# Substitutions in a minibinder against a Paracoccaceae N-acetyltransferase

The starting design is a 94-residue minibinder that rests its third and fourth helices and nearby loops against an N-acetyltransferase from Paracoccaceae. All structures and outcomes here are computed rather than measured, with each change judged by how a structure predictor rates the interface.

Target: MAPDEEMAPVHTLLTDAFGYMEGVIDPPSSLTRMTPADLASDAAQNELWVLEPGPAACMILTVKGDTLYLGKLAVDGRLRGAGLARRMIGHAVARARALGLAHVTLQTRVELTGNQATFQRLGFREVERTAHPGYDRPTSITYRRAV

Starting design: SKNKKKLTEEELIKLVLETVEEVFKKYEEEVKKTGKRRPRAYTLNFDEEKMDEIYENVKDMSDEEYEEFVDELYKKSVHPFLLTAIFKLDKKRQ

Computed backbone of the complex, before any changes:
């Protein structure tokens, strides 16, 4: 069995969760083009964390200097509103502490104001706004919190 | 007879971590036997009696007490299945 078959359920979770944002965010997420093999490669080089069973949620944690970057956070749409994103983020903070890192960092799109409010309530503060190539306005906001 | 077999915090943390570790050991054995890290039909089978005992010790905690307990668990372990156990407890407390 190829490693990308092992990633199929996680890949489905990711594409379903990020596909929900289609038409809401601009530009579209690059995750819509990610294959299970791409995911397997990312997981091999970083830390893929998966909430079983289902899976119900996932995230990829990447060490970048003194921060743990939290990316590809996805929650099963049927479980949204149950505080699961908060639990995944809490786990990321605990992991950063275990690794001796000072911060957790994540990005969200400017259009996703609900996410922004959630991260602020969880102790994150905006540290940067960036734009995708070809945009004359910010498209993403970087949030950071101390561990 | 009536008794309050509530665990101390230390005992409760130990029970949670042991319950999670038992499932992790079975998972690692299955991976070794099959060569597959994520079998398609894989399900986490926590010991039901232990999960029930854990729940009995957290069900009456205030939300603040429960979150402090979860924080203490995270200080002891970042085991991959701990999050699943916590989420199961979250759902039962609702």
């Amino acid at each position: 069995m190829a490693p990308d078959e092992e990633m199929a359920p996680v890949h489905t979770l990711l594409t379903d969760a990020f596909g929900y944002m289609e038409g809401v965010i601009d530009p579209p997420s690059s995750l819509t083009r990610m294959t299970p093999a791409d995911l397997a490669s990312d997981a091999a080089q970083n830390e893929l964390w998966v909430l079983e069973p289902g899976p119900a949620a996932c995230m990829i944690l990447t060490v970048k200097g003194d921060t743990l970057y939290l990316g590809k956070l996805a929650v099963d749409g049927r479980l949204r509103g149950a505080g699961l994103a908060r639990r995944m983020i809490g786990h990321a903070v605990a992991r950063a502490r275990a690794l001796g890192l000072a911060h957790v960092t994540l990005q969200t799109r400017v259009e996703l104001t609900g996410n922004q409010a959630t991260f602020q309530r969880l102790g994150f503060r905006e540290v940067e706004r960036t734009a995708h190539p070809g945009y004359d306005r910010p498209t993403s906001i970087t949030y950071r919190r101390a561990v | 007879s009536k008794n309050k077999k509530k665990l101390t915090e230390e005992e409760l943390i130990k029970l949670v971590l042991e319950t999670v570790e038992e499932v992790f050991k079975k998972y690692e054995e299955e991976v070794k036997k099959t060569g597959k890290r994520r079998p398609r039909a894989y399900t986490l089978n926590f010991d039901e009696e232990k999960m029930d005992e854990i729940y009995e010790n957290v069900k009456d905690m205030s939300d603040e007490e429960y979150e402090e307990f979860v924080d203490e668990l995270y200080k002891k372990s970042v085991h991959p299945f701990l999050l699943t156990a916590i989420f199961k407890l979250d759902k039962k407390r609702q």

Target residues are always labelled as such; all others are the binder's. On helix 4, L83 lies against target R87, M88 and H91, while F87 covers a cluster of leucines. Target R87 is also flanked by V70 and I86 and forms salt bridges with E67 and D90. Y74 and V78 sit farther along the same target helix, and a loop carrying R37 and R38 reaches acidic target E6 and E52.

Each trial modifies the incumbent, the best design so far, and substitutions carry forward only when they improve on it.

## The contact helices and the arginine loop

Trial 1 combines R40N, Y74L, T84F and F87K. R40 has no stable partner, Y74 touches target R87, G90, H91 and A94, T84 hydrogen-bonds to the backbone of target E52, and F87 covers target L51, L79 and L84. The variant is predicted to bind far more weakly and cannot be placed reliably. Putting lysine among leucines is a plausible cost, though no single substitution can be blamed.

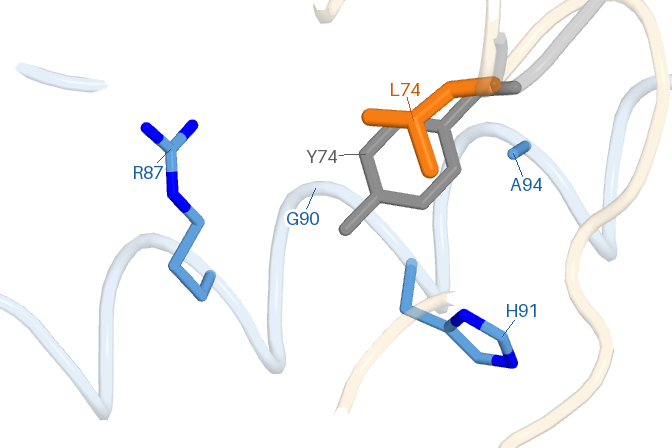
Y74L laid onto the incumbent's pose, with the old side chain gray, the new one orange, and target R87, G90, H91 and A94 blue. Each close-up shows one of several predicted models, with close polar atoms joined by dashes; the discussion ignores those that don't recur across predictions.

Trial 2 makes R37P, R38N, Y74F and D90Q. Both arginines hydrogen-bond to target E6, R38 also pairs with target E52, and Y74 and D90 hold target R87 by its backbone and side chain, respectively. Predicted binding is much weaker, and no dependable pose emerges. Removing several polar groups at once may be responsible.

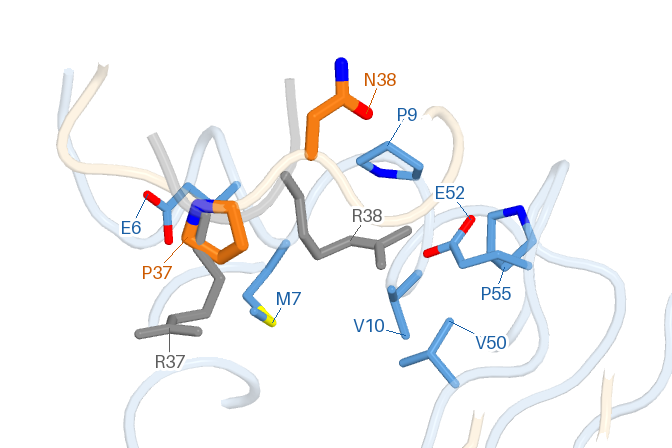
R38N and R37P laid onto the incumbent's pose, near target E6, P9, V10 and E52.

Trial 3 tries F87P alone, replacing the ring that covers the target leucines. This design, too, is expected to bind far more weakly, and its placement is uncertain. Proline offers less hydrophobic surface and lacks the backbone NH that a helix uses, so both packing and helix 4 probably suffer.

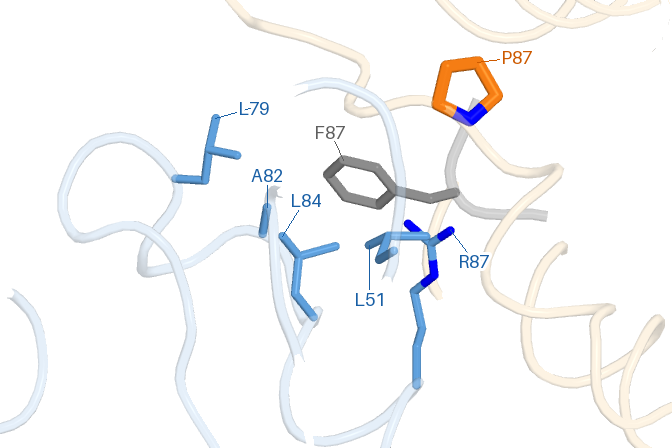
F87P beside target L51, L79, A82, L84 and R87.

Trial 4, D90E, lengthens the acid paired with target R87. The variant is predicted to bind more weakly. E90 keeps the salt bridge and leans on the arginine, but hydrogen bonds from R37 to target E6 and from Y74 to target R87 disappear. Charge alone seems insufficient, and the extra reach may shift the fit.

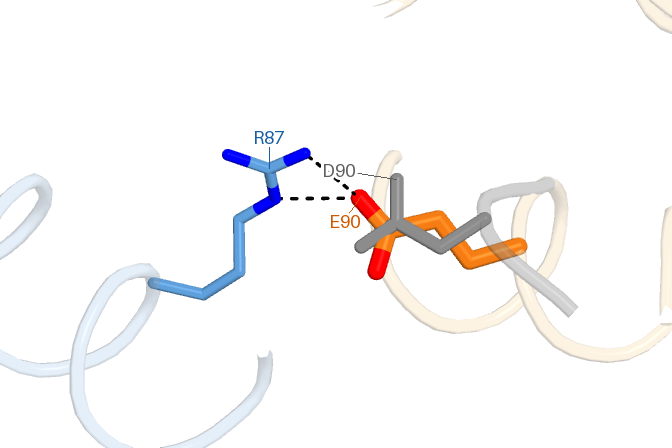
D90E next to target R87.

Trial 5 introduces E67W where glutamate bridges to target R86 and R87. Modelled binding weakens sharply, leaving no trustworthy pose. A bulky, neutral ring is probably a poor replacement for a negative charge facing two arginines.

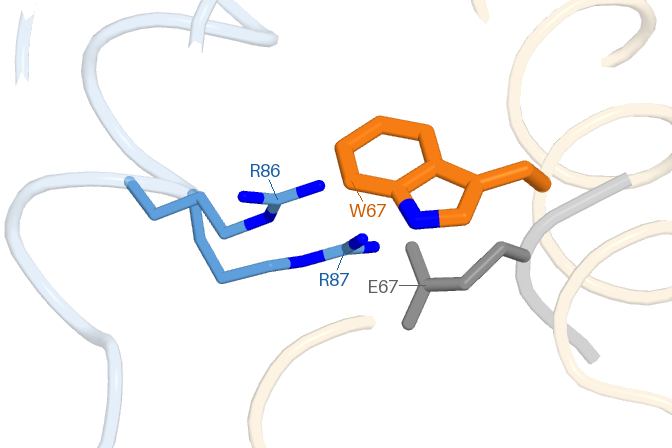
E67W with target R86 and R87.

## The start of helix 4 and the loops

Trial 6 makes P80W at a proline resting on target W49. The prediction is for weaker binding. W80 still meets target W49 and V78 gains target A98, but R37 loses its bond to target E6, and R38 and L44 let go of target E52. The large ring may tilt the binder away from that acidic patch.

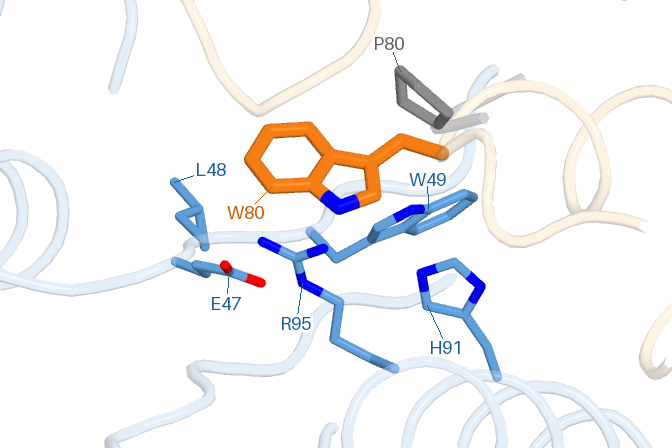
P80W among target E47, L48, W49, H91 and R95.

Trial 7 brings together R38V, Y74R, V78S and D90L. R38 engages target E6 and E52, Y74 and V78 line the target helix, and D90 pairs with target R87. The result is predicted to bind far more weakly, with no convincing placement. Charge pairing and hydrophobic contact probably both suffer, in unknown shares.

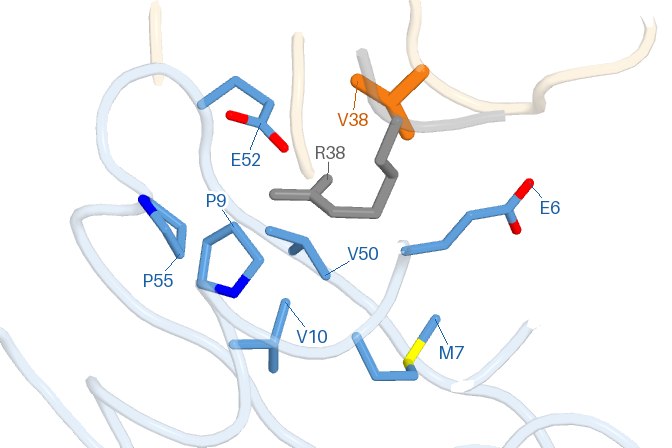
R38V laid onto the incumbent's pose, near target E6, V10 and E52.

Trial 8 combines A41G, L44D, H79Q and P80Q. A41 has no lasting contact, L44 rests on target E52, H79 grazes target H91, and P80 meets target W49. This variant is predicted to bind more tightly and becomes the incumbent. Q80 stays on target W49 and adds a hydrogen bond to the backbone of target V50, Q79 brushes target W49 and H91, and G41 and D44 have no regular partners. Y74 moves its hydrogen bond to target H91, which V78 now touches too, while R37 loses its bond to target E6. The new Q80 bond may help, but the gain belongs to the group.

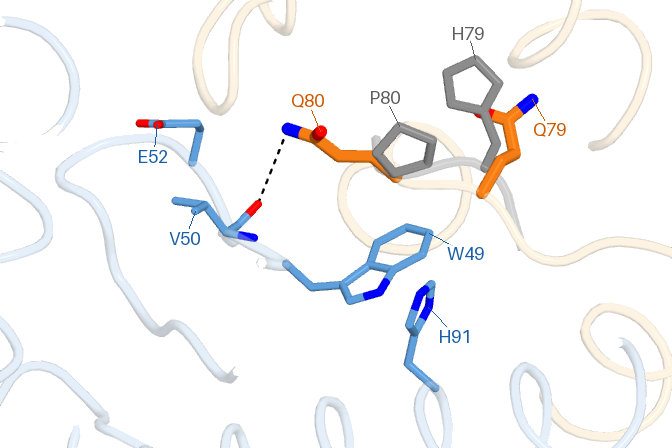
P80Q and H79Q beside target W49, V50, E52 and H91.

Trial 9 tests R40I. In the new incumbent, R40 lies against target P9 and V10 and forms a salt bridge with target E52. Binding is computed to be far weaker. I40 only skims target V50 and E52, suggesting that a branched hydrophobic residue ill suits this loop beside an acidic patch.

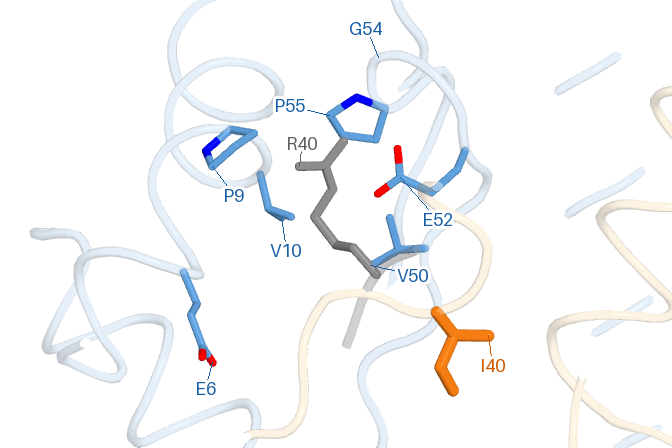
R40I near target P9, V10, V50 and E52.

Trial 10 places G41H at a glycine with no persistent target contact. Predicted binding is about the same, so G41 stays. H41 finds no partner either, which may explain the tolerance, although Y74 switches its hydrogen bond back to target R87.

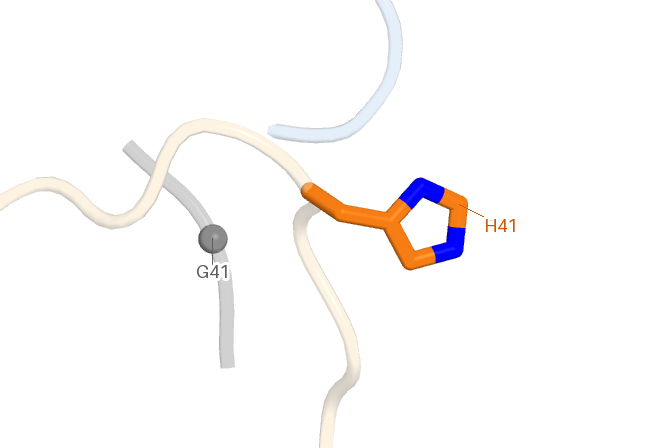
G41H with the old binder laid onto the new pose and no target residue near enough to draw.

## Along the target helix bearing R87 and H91

Trial 11, D90N, exchanges the acid that pairs with target R87 for an amide of similar size. The design is expected to bind much more weakly, and its pose becomes unreliable. With shape nearly preserved, the lost charge is the likely cause.

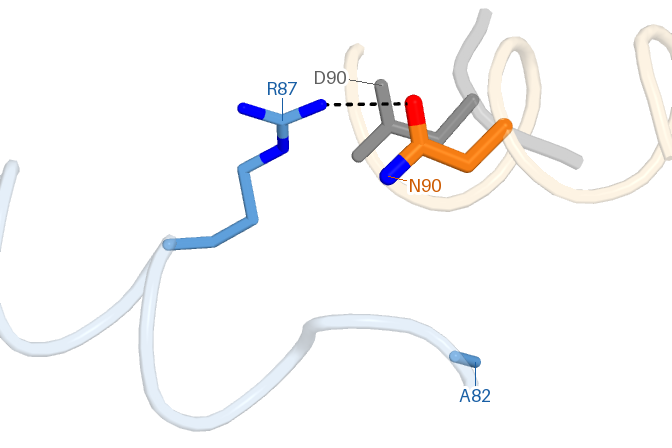
D90N beside target A82 and R87.

Trial 12 makes Y74R where tyrosine hydrogen-bonds to target H91 and lies against it and target A94. Predicted affinity falls steeply. R74 touches target G90 but sits close to the positive target R87, and V78 loses target H91. Repulsion and the missing ring probably both contribute.

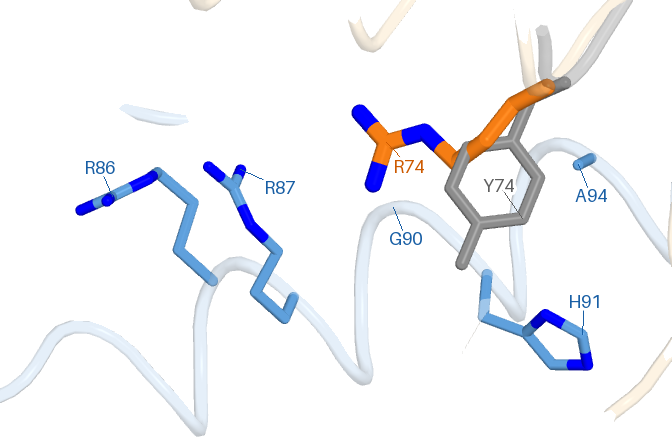
Y74R with target R86, R87, G90, H91 and A94.

Trial 13 tries L83F at a leucine nestled among target L51, M88 and H91. The variant is modelled to bind far more weakly. F83 keeps those neighbours, but target H91 loses its hydrogen bond with Y74 and its contact with V78. Crowding is possible, though the contacts hardly explain so large a drop.

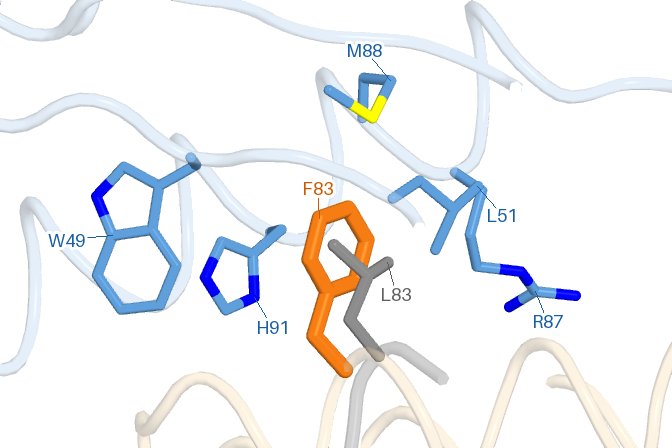
L83F among target W49, L51, R87, M88 and H91.

Trial 14 combines K36E, Q79F, L83R and D90E. K36 has no stable partner, Q79 grazes target W49 and H91, L83 meets target L51, M88 and H91, and D90 pairs with target R87. Much weaker binding is predicted, without a credible pose. Arginine in the largely nonpolar site at 83 is a suspect, but D90E was already unfavorable alone.

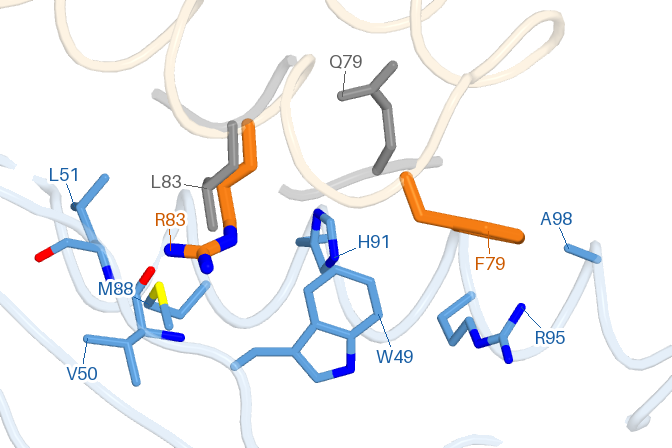
L83R and Q79F laid onto the incumbent's pose, near target W49, L51, M88 and H91.

Trial 15 returns to the salt bridge with target R87, making D90Q. The design is predicted to bind more weakly. Q90 trades the ion pair for hydrogen bonds to target R87 and the backbone of target A82. Its longer reach may offset the missing charge better than asparagine can.

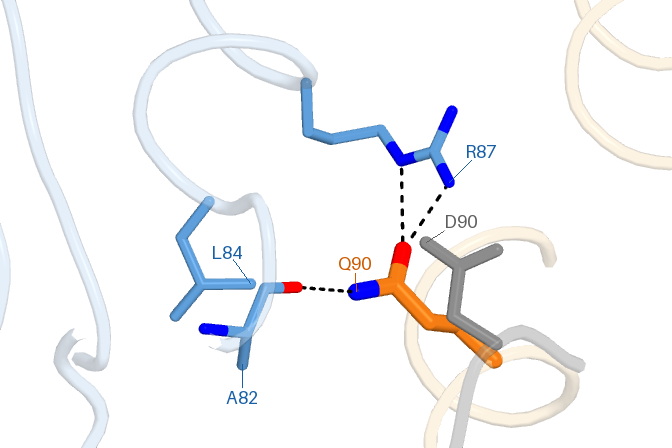
D90Q beside target A82, L84 and R87.

Trial 16, V78L, enlarges a residue touching target H91, A94 and R95. Computed binding weakens. Leucine meets the same residues, so the contacts offer no explanation; compact valine may simply fit better.

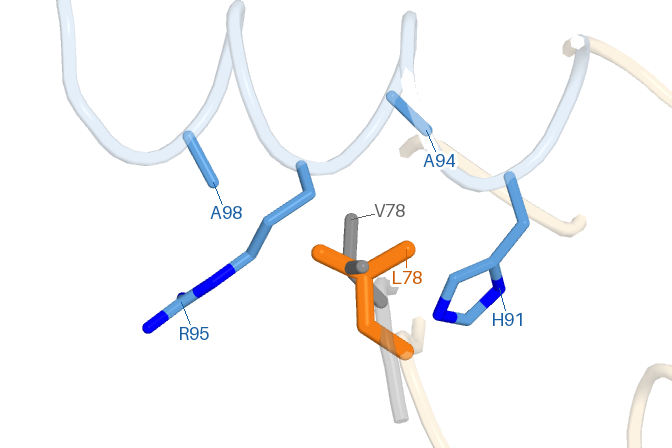
V78L with target H91, A94, R95 and A98.

## The loop facing target E52

Trial 17 makes R40K, replacing the arginine that touches target P9 and V10 and pairs with target E52. The variant is predicted to bind more tightly and takes over as incumbent. K40 holds no consistent contact, while Y42 now rests against target E52 and hydrogen-bonds to it. Given the isoleucine result, a flexible, positive side chain may matter more here than a particular salt bridge.

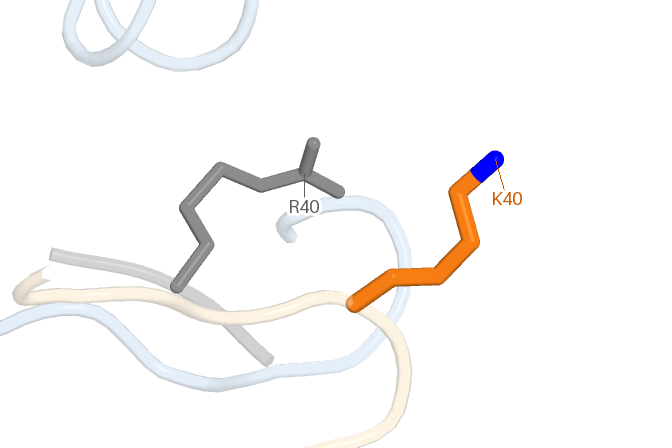
R40K with the old binder laid onto the new pose and no target residue close enough to show.

Trial 18, Y42F, removes the hydroxyl from the tyrosine bonded to target E52. Tighter binding is predicted, and the substitution is kept. F42 has no settled target contact, but R38 gains target V10, and Y74 regains target G90 and moves its hydrogen bond from target H91 to the backbone of target R87. Q80 loses its bond to target V50, so that bond appears dispensable. The benefit may come indirectly, through a reseated loop.

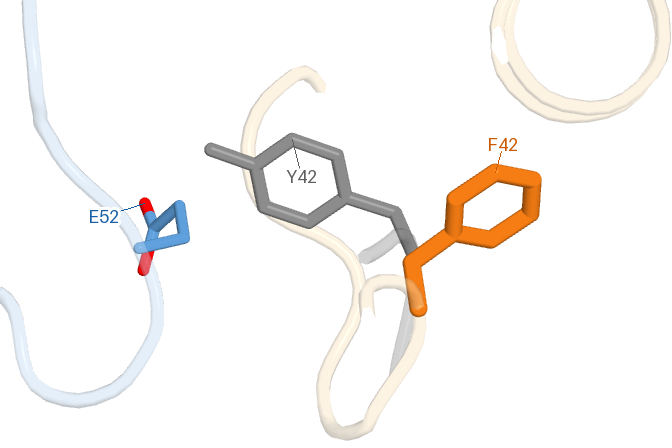
Y42F near target E52.

## The interface as a whole

The best design carries R40K, A41G, Y42F, L44D, H79Q and P80Q. It is predicted to bind far more tightly than the start, and its interface is modelled with confidence.

Final design: SKNKKKLTEEELIKLVLETVEEVFKKYEEEVKKTGKRRPKGFTDNFDEEKMDEIYENVKDMSDEEYEEFVDELYKKSVQQFLLTAIFKLDKKRQ

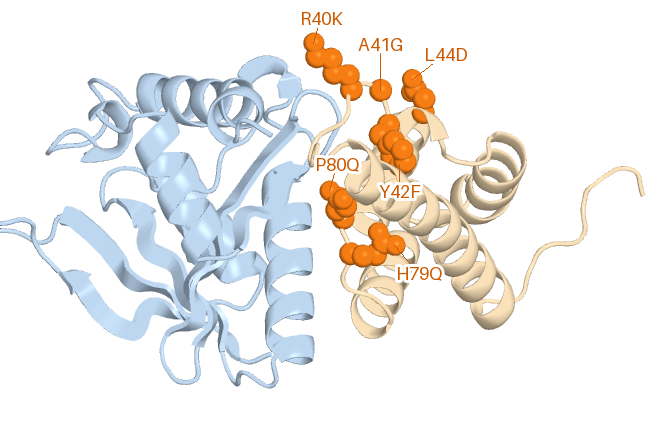
The final complex, with the target pale blue, the binder pale orange, and side chains that differ from the start as orange spheres.

The predictions favor a hydrophobic center bordered by complementary charges. Phenylalanine at 87 covers target L51, A56 and L84, leucine at 83 fits against target L51, M88 and H91, and Y74 and V78 follow the target helix. Target R87 is held by V70 and I86, with glutamate at 67 and the short aspartate at 90 pairing with its charge. R38 ties the loop to target E6 and E52, although it was never changed alone.

The predicted gains lie at the rim: lysine at 40, phenylalanine at 42 and, as a set, G41, D44, Q79 and Q80. The predictions disfavor proline at 87, isoleucine at 40, arginine at 74, loss of either acid facing target R87, a longer acid at 90, and larger hydrophobic side chains at 78, 80 or 83.